Scientist: Let's begin with the two sequences. The target is maleamate amidohydrolase, a bacterial enzyme that hydrolyses maleamate to maleate.
Target sequence: MTTDLYEVAGYGGRDIGFGERPAVLVVDFQNAVTNETQPMGQSPLVASAIPQTQELLEAARRGGAPVVFCATSFQADKQDMPPWKITAMDAWINKSWEVEIDERLWRDGDVLVIKKAPSIFFGTPVVSILTKASVDTVILAGANTSGCIRASTIDSFSYGFRTILPRECVADQGEAPHEANLRDVAIRYADVVPAADVVAYLRGVSEGRVRPPVGSSELQA
The binder is a 94-residue minibinder.
Starting binder sequence: FKLKNAAGEVALELSENGELLTNTEANRAYRRYMRAYRKAYRARTDESVSRRERRRLFRDAERALRRLFRKAGATDPANRAGFILFIQRVVARE

The predicted pose of the binder on its target:
């Protein structure tokens, strides 16, 4: 067995655990990312994450946990577009089909924030929404694990939220970067756990339980 | 652009403007896909088209694309994604 220097140095030495008041943030599961007619929608990880995210959202909504979506979207003249290196994003124009949330996930009346940069927290009212709802636990679903998910995870952590990634609800364009970025956040900033455990937790909140039967150690700030 | 089957053989070849350069069993499926996709593409930013109608048009394009990939025997995600991006660029120039 090869000794992992991260493990020896104490990375990942504790779980963060679930809190009492979760919210689910869904990052960039818009048509341009998830639809099979779009280049990113050919990803097997994206395809497999959608039904898992449907189950996650069903649990969140039944439990009364706030659900917030984001879409990345720009003016046609791109005056509001950072210098993204992803040329497919040139088509992500305000009010277009490309920036609508995937209909398998979206429900009329859901909260949508528009972002221009990787993190759902950057330049958006998400912190205000979460603060108003007294959220202490942020559950992140969406894409890409190595991009907008990673950035959102770090920002969620930086704002002091308990940050949870249901593994099957996040997606990327490649297995290697997906796994590497999940590992990176798992040993530093977030709990990466089976989606089924998060679903059980969200259902437990609706039944008045403070912590679900599947346990995580509670961390003291 | 070359759309390839599982064996790496060219199932469909297109000029830079999306014109068919091959005569294969995938040709009819390609033409159907292009008709459906062009219709959806025109609607994608048209505010006079309802969200429901846009969704319908893109579902039609999705079904046509699935049929095309089946007829072409195209299974490699990278080749499929490259094809889709190529077609987006062709249609955007029209």
């Amino acid at each position: 067995m090869t000794t992992d220097l991260y493990e020896v140095a104490g990375y990942g030495g504790r779980d963060i655990g679930f809190g009492e008041r979760p919210a689910v943030l869904v990052v960039d599961f818009q048509n341009a990312v998830t639809n099979e007619t779009q280049p990113m929608g050919q990803s097997p990880l994206v395809a497999s994450a959608i039904p898992q995210t449907q189950e996650l959202l069903e649990a969140a909504r039944r439990g009364g946990a706030p659900v917030v979506f984001c879409a990345t979207s720009f003016q046609a003249d791109k005056q509001d577009m950072p210098p993204w290196k992803i040329t497919a994003m040139d088509a992500w124009i305000n009010k277009s089909w490309e920036v609508e949330i995937d209909e398998r996930l979206w429900r009329d009346g859901d909260v949508l924030v528009i972002k221009k940069a990787p993190s759902i927290f950057f330049g958006t009212p998400v912190v205000s929404i979460l603060t108003k709802a007294s959220v202490d636990t942020v559950i992140l679903a969406g894409a890409n694990t190595s991009g907008c998910i990673r950035a959102s995870t770090i920002d969620s952590f930086s704002y002091g939220f308990r940050t949870i990634l249901p593994r099957e609800c996040v997606a990327d364009q490649g297995e290697a970067p997906h796994e590497a970025n999940l590992r990176d956040v798992a040993i530093r900033y977030a709990d990466v756990v089976p989606a089924a455990d998060v679903v059980a937790y969200l259902r437990g909140v609706s039944e008045g339980r403070v912590r679900p039967p599947v346990g995580s150690s509670e961390l003291q700030a | 652009f070359k759309l390839k089957n599982a064996a790496g053989e060219v199932a469909l070849e297109l000029s830079e403007n999306g014109e068919l350069l091959t005569n294969t069993e995938a040709n009819r499926a390609y033409r159907r896909y292009m008709r459906a996709y062009r219709k959806a593409y025109r609607a994608r930013t048209d505010e006079s088209v309802s969200r429901r109608e846009r969704r319908r048009l893109f579902r039609d394009a999705e079904r046509a694309l699935r049929r095309l990939f089946r007829k072409a025997g195209a299974t490699d995600p990278a080749n499929r994604a490259g094809f889709i991006l190529f077609i987006q660029r062709v249609v955007a120039r029209e």
Where do they meet?

Colleague: On the target, at a loop running from Asn35 to Gln42 and a second stretch from Lys95 to Glu103, with Trp97 in its midst. Four target glutamates, Glu36, Glu98, Glu100 and Glu103, make the site strongly acidic. The binder brings three helices. Arg44 on helix 1 meets target Trp97 and Glu98. On helix 2, Arg51, Arg54, Arg55, Arg59 and Arg66 pair with the acids, Phe58 lies on Trp97, and Leu65 covers Thr37. Helix 3 sets Ala81, Ile84, Leu85 and Gln88 against the loop around Pro39.

Scientist: And what do the outcomes rest on?

Colleague: Computation alone: a structure prediction model supplies the complexes, and its scoring of the interface supplies every verdict. Nothing here is measured. Each variant is compared with the incumbent, which at first is the starting design.

Scientist: First, Arg66→His/Ala81→His, one mutation on helix 2 and one on helix 3.

Colleague: This variant is far inferior by the score, so the starting design remains the incumbent. Binder Arg66 has a salt bridge with target Glu36, and His66 replaces it with a hydrogen bond. Ala81 packs against target Pro39 and Gln42, whereas His81 hydrogen-bonds to the backbone of Pro39. Nearby, Ile84 loses its packing on Thr37. Weaker charge pairing at 66 may contribute, but the two mutations can't be separated.

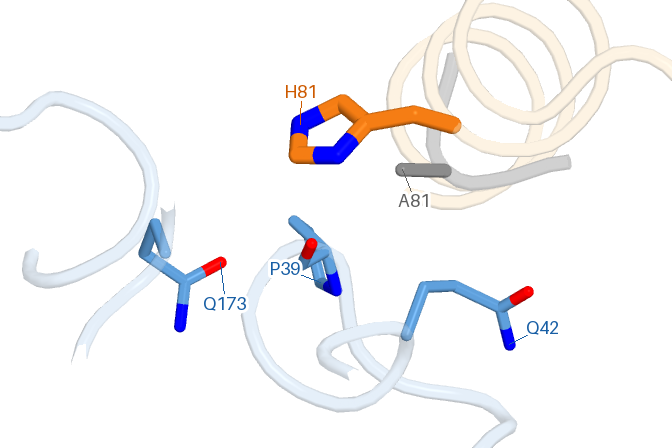
Close-up of Ala81→His, with the old side chain in gray, the new one in orange and target residues Pro39, Gln42 and Gln173 in blue. Each close-up shows one of several predicted models, with close polar atoms joined by dashes; only those that persist from model to model count as bonds in the text.

Scientist: Next, Leu85→Gln on helix 3.

Colleague: Superior by the score, and it becomes the incumbent. Leu85 packs on target Pro39; Gln85 hardly meets it. The mutation trades a greasy side chain for a polar one and gives up contact, so the listed contacts don't explain the gain. They do suggest that the leucine's grip on Pro39 isn't essential.

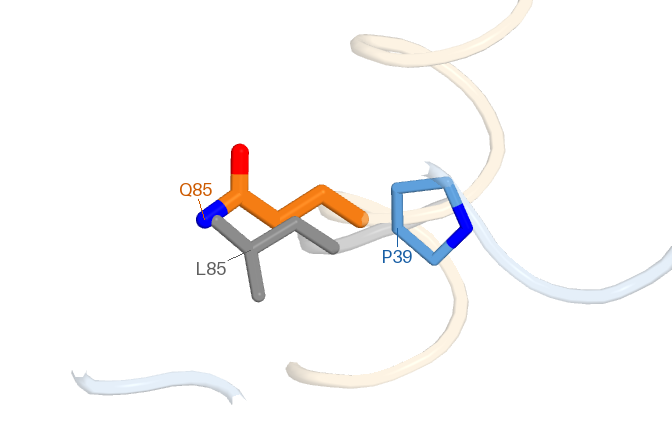
Leu85→Gln beside target Pro39.

Scientist: With Gln85 in place, what about Phe58→Leu, in the middle of helix 2?

Colleague: Far inferior by the score; Phe58 stays. The phenylalanine packs on target Trp97. Leu58 still reaches Trp97 and adds Asn35, but it has no aromatic ring to offer the tryptophan, which is probably part of the cost. The surroundings shift too: binder Arg44 loses its backbone-to-backbone hydrogen bond with Trp97, and Arg54 loses its bond to the backbone of Lys95.

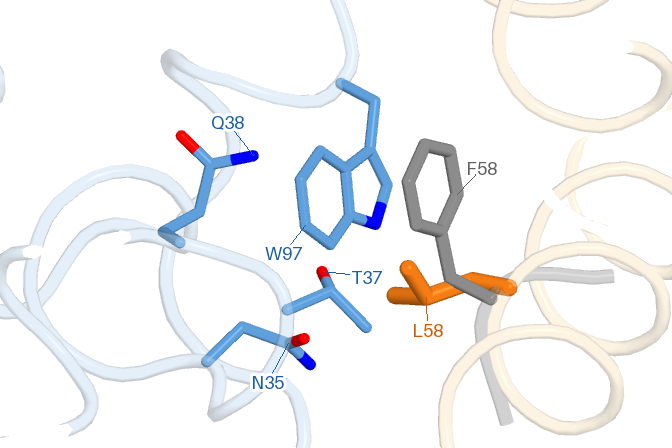
Phe58→Leu, with target residues Asn35, Thr37, Gln38 and Trp97.

Scientist: Ile84→Ser, on helix 3?

Colleague: Level with the incumbent by the score, so it isn't carried forward. Ile84 spreads over target Thr37, Gln38, Pro39 and Gln42, while the small, polar Ser84 keeps only Pro39. Elsewhere, binder Tyr37 picks up packing on Thr37 and Glu62 a hydrogen bond to Asn35, which may offset the loss. A broad hydrophobic contact here seems to be worth less than it looks.

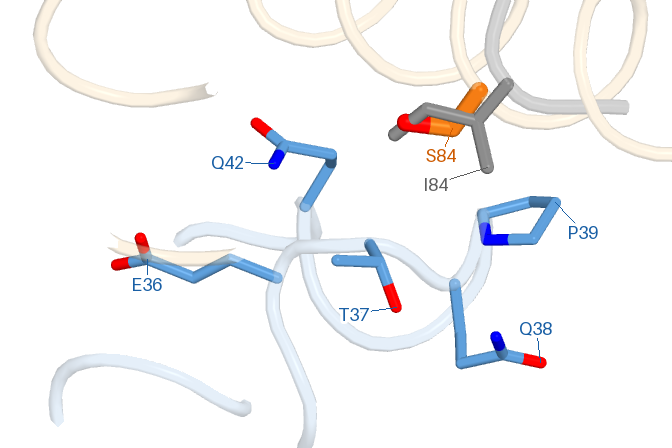
Ile84→Ser, with target residues Glu36, Thr37, Gln38, Pro39 and Gln42.

Scientist: Then Ala81→Ile, a larger hydrophobic side chain on the same helix.

Colleague: Again there is no real difference by the score, and Ala81 stays. Ile81 touches the same two target residues as the alanine, Pro39 and Gln42. Around it, binder Arg80 lets go of Gln42 and Gln88 of Pro39, while Glu62 gains hydrogen bonds to Asn35 and the backbone of Glu36. The extra bulk apparently buys no new partner on the target.

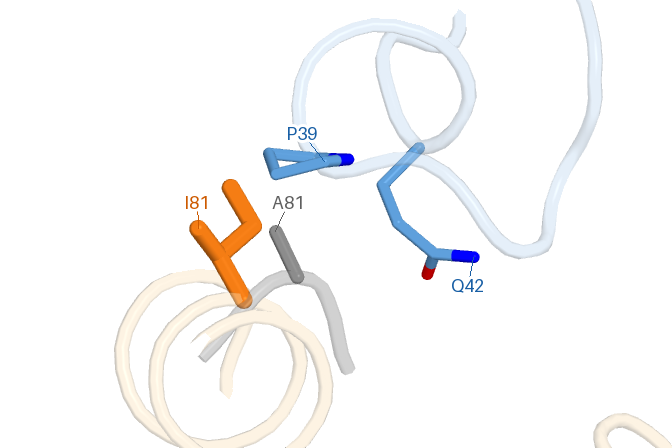
Ala81→Ile beside target Pro39 and Gln42.

Scientist: Now a pair on helix 2, Arg59→Leu/Glu62→Phe.

Colleague: Far inferior by the score, and neither mutation is kept. Arg59 forms a salt bridge with target Glu103; Leu59 has no steady contact. Glu62 sits near target Glu36, like charge facing like charge, and Phe62 removes that clash while packing on Glu36 and Thr37. Even so, the variant suffers. Swapping two charged side chains for greasy ones may suit this acidic site poorly, though the pair doesn't show which matters more.

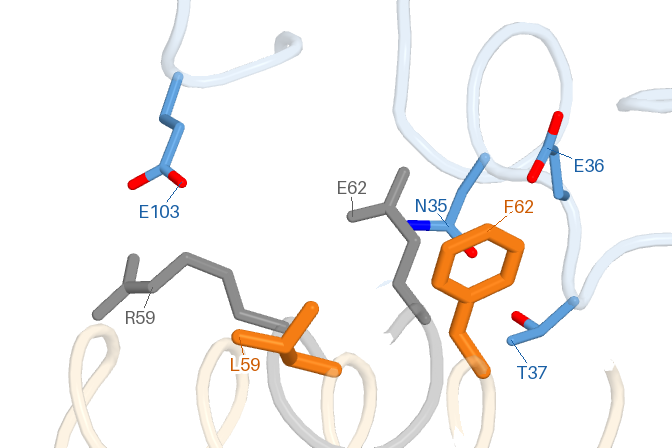
Arg59→Leu/Glu62→Phe, with target residues Asn35, Glu36, Thr37 and Glu103.

Scientist: Back to position 58, with Phe58→Met.

Colleague: Inferior by the score, so the phenylalanine remains. Met58 keeps contact with target Trp97 and adds Thr37, yet binder Arg54 loses both its salt bridge with Glu100 and its hydrogen bond to the backbone of Lys95. As with leucine, a flexible or branched aliphatic chain touches the tryptophan without supplying an aromatic face, a likely reason for the drop.

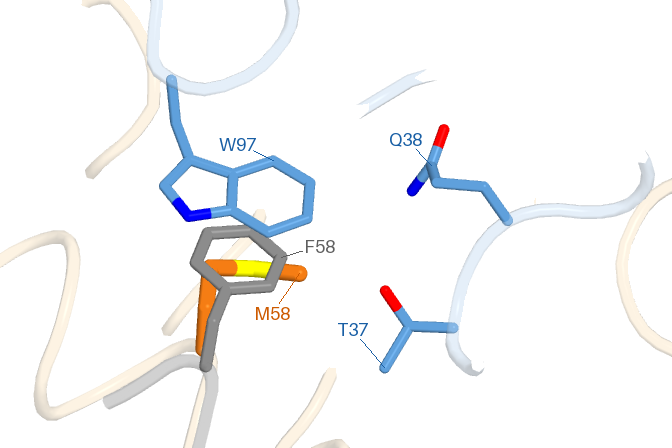
Phe58→Met, with target residues Thr37, Gln38 and Trp97.

Scientist: Ala61→Gly, also on helix 2?

Colleague: Far inferior by the score; Ala61 stays. Neither residue does more than graze target Thr37, and neighbors even gain contacts, including Arg66 on Glu36. The interface therefore doesn't account for the loss. Glycine tends to loosen helices, so the damage may lie in the binder's own fold.

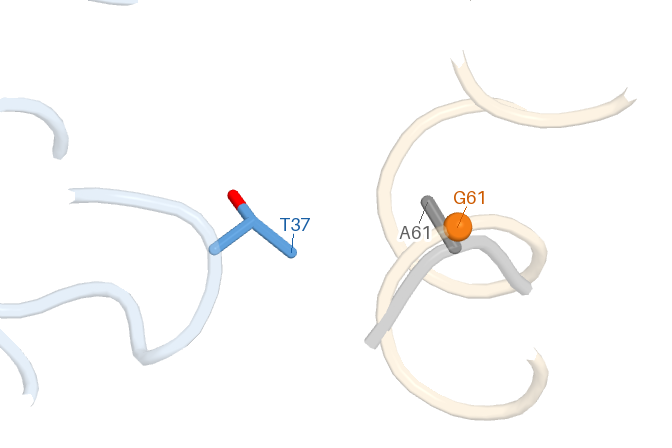
Ala61→Gly beside target Thr37.

Scientist: And Arg59→Gly, this time with Glu62 left alone?

Colleague: About equal to the incumbent by the score, and not adopted. Gly59 gives up the salt bridge with target Glu103, but binder Arg55 forms one with the same glutamate. That substitution of one arginine for another plausibly explains the tie. It also hints that Phe62 was the more harmful half of the earlier pair, without proving it, since Leu59 was never tried alone.

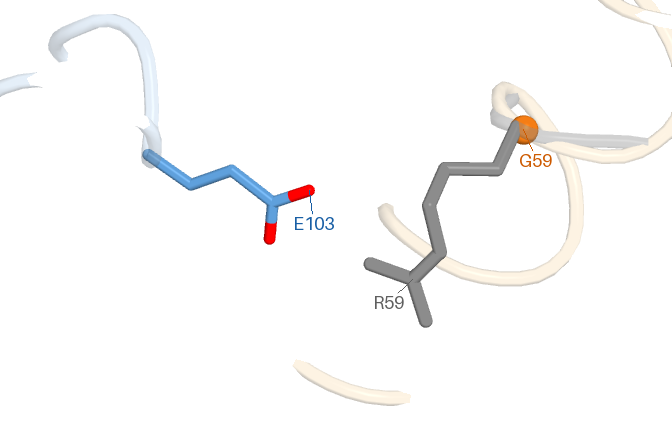
Arg59→Gly beside target Glu103.

Scientist: Leu65→Asn, near the end of helix 2?

Colleague: Inferior by the score, and Leu65 is retained. The leucine packs on target Thr37. Asn65 instead makes a hydrogen bond to the backbone of Glu36, and binder Arg55 no longer packs on Glu103. One new polar contact seemingly doesn't repay the lost hydrophobic cover.

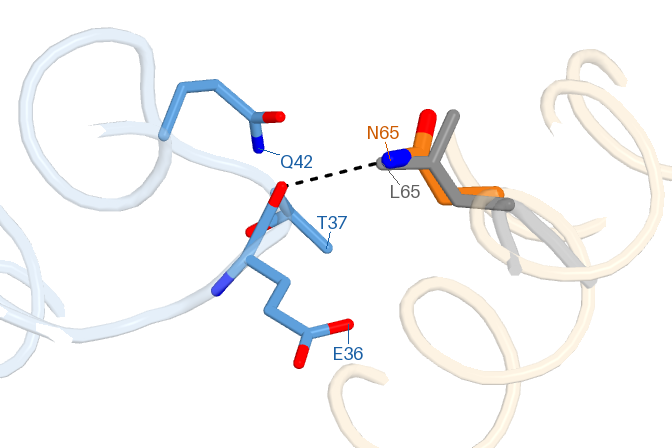
Leu65→Asn, with target residues Glu36, Thr37 and Gln42.

Scientist: Arg44→Asn/Ile84→Ala, joining helix 1 and helix 3?

Colleague: Superior by the score; both mutations join Gln85 in the new incumbent. Arg44 has a salt bridge with target Glu98 and a backbone-to-backbone hydrogen bond with Trp97. Asn44 packs on Ser96, and its side chain hydrogen-bonds to Glu98 and to the backbone of Trp97. Ala84 keeps Gln38 and Pro39 but drops Thr37 and Gln42. The new polar contacts at 44 are a plausible source of the gain, but the credit belongs to the pair.

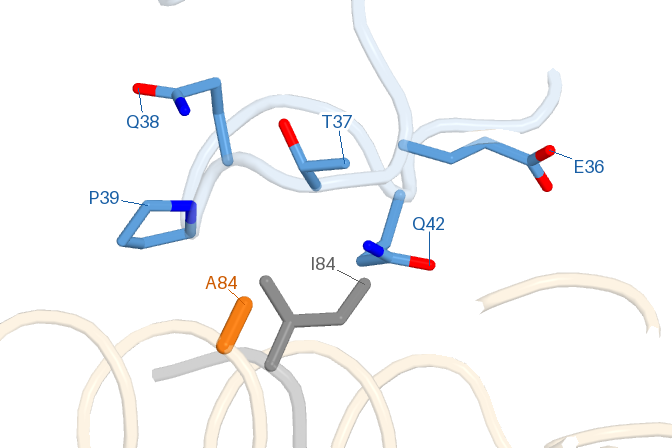
Ile84→Ala, with target residues Glu36, Thr37, Gln38, Pro39 and Gln42.

Scientist: On that new incumbent, Phe58→His/Arg66→Ala.

Colleague: Far inferior by the score, so both original residues stay. His58 still packs on target Trp97, but it is smaller and more polar than phenylalanine. Ala66 has no steady contact and abandons the salt bridge with Glu36. Either change could hurt, and the variant can't apportion the blame.

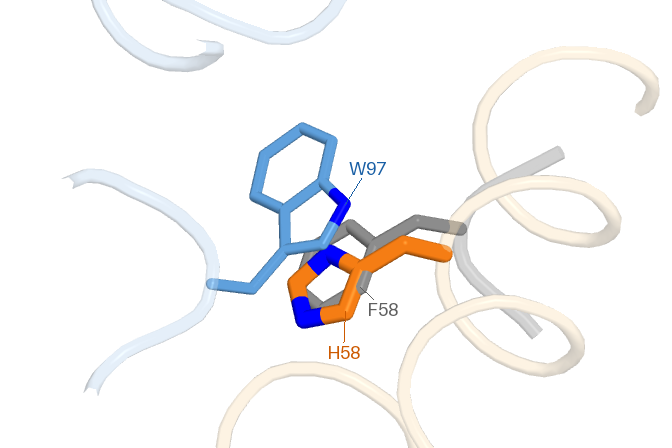
Phe58→His beside target Trp97.

Scientist: Arg54→Lys keeps the positive charge on helix 2. How does it fare?

Colleague: Inferior by the score; the arginine stays. Arg54 does several jobs at once: a salt bridge with target Glu100, a hydrogen bond to the backbone of Lys95, and packing on Ser96 and Trp97. Lys54 only grazes Lys95 and Trp97. Positive charge by itself evidently doesn't preserve that network.

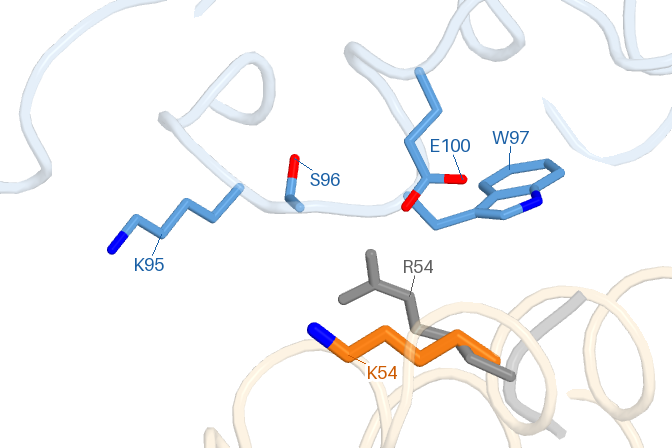
Arg54→Lys, with target residues Lys95, Ser96, Trp97 and Glu100.

Scientist: Position 61 once more, with Ala61→Val.

Colleague: Inferior by the score, and alanine holds its place. Val61 gains packing on target Thr37, but binder Tyr37 loses its own contact there, and Arg80 loses a salt bridge with Glu36. The added bulk may be disturbing its neighbors.

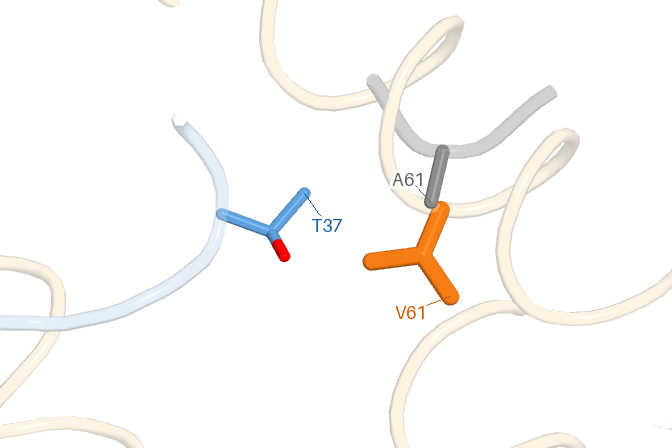
Ala61→Val beside target Thr37.

Scientist: Glu62→Asn/Leu65→Met, two neighbors on helix 2?

Colleague: Far inferior by the score; neither is carried forward. Asn62 ends the like-charge encounter with target Glu36 and packs on Thr37, while Met65 retains the leucine's contacts with Glu36 and Thr37. Only Tyr37's packing on Thr37 disappears. Those contacts don't explain so large a fall.

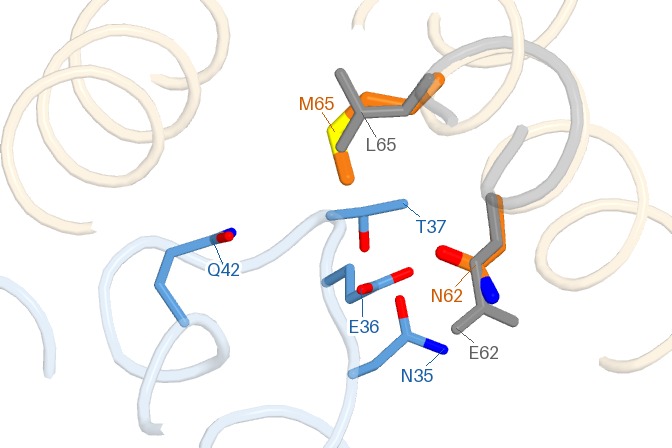
Glu62→Asn/Leu65→Met, with target residues Asn35, Glu36, Thr37 and Gln42.

Scientist: Arg59→His/Pro77→Asn, on helices 2 and 3?

Colleague: Practically indistinguishable from the incumbent by the score, which therefore stands. His59 swaps the salt bridge with target Glu103 for a hydrogen bond. Asn77 packs on Pro44, where Pro77 only brushes Gln42. Position 59 again appears tolerant, though here it changes alongside another residue.

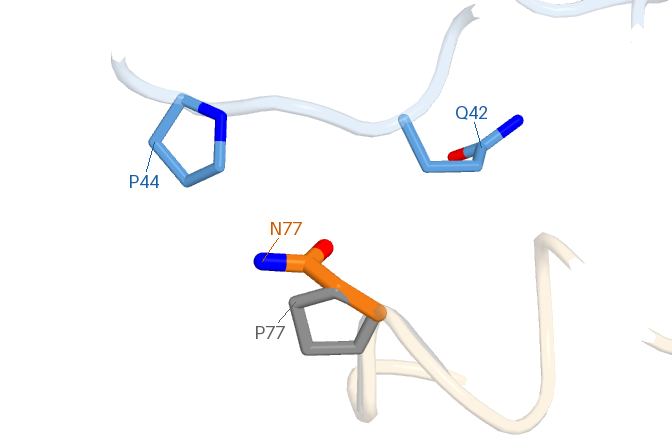
Pro77→Asn, with target residues Gln42 and Pro44.

Scientist: Which design stands at the end?

Colleague: The one carrying Leu85→Gln, Arg44→Asn and Ile84→Ala. It is superior to the starting design by the score, and its interface is predicted with confidence.
Final binder sequence: FKLKNAAGEVALELSENGELLTNTEANRAYRRYMRAYRKAYRANTDESVSRRERRRLFRDAERALRRLFRKAGATDPANRAGFAQFIQRVVARE

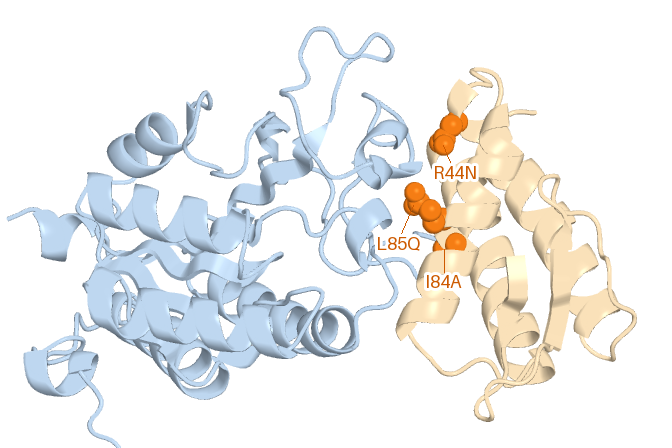
The whole final complex, target in pale blue and binder in pale orange, with the side chains that differ from the start as orange spheres.

Scientist: So what does this target want from a binder?

Colleague: The predictions favor an aromatic side chain at 58, against target Trp97: leucine and methionine both fall short, and histidine does too, though only alongside the loss of Arg66. They favor arginine at 54, where lysine is a poor stand-in. Arg66 looks worth keeping for Glu36, but both of its replacements came in pairs.

Leucine suits 65, over Thr37; asparagine is worse there, and methionine was tested only with a change at 62. Alanine suits 61, since both smaller and larger residues lose. Glu62 is best left alone, despite its like charge near Glu36, because both variants that replace it do badly, each with a second mutation.

Other places are more forgiving. Position 59 can lose its charge at little predicted cost, at least when Arg55 can cover Glu103. Around Pro39, large hydrophobic side chains aren't required: glutamine is favored at 85, serine matches isoleucine at 84, and isoleucine adds nothing at 81. Asparagine at 44 and alanine at 84 are favored together, their separate shares unknown. The main things to avoid are trading away the aromatic ring on Trp97 and assuming that more contact always means a better design.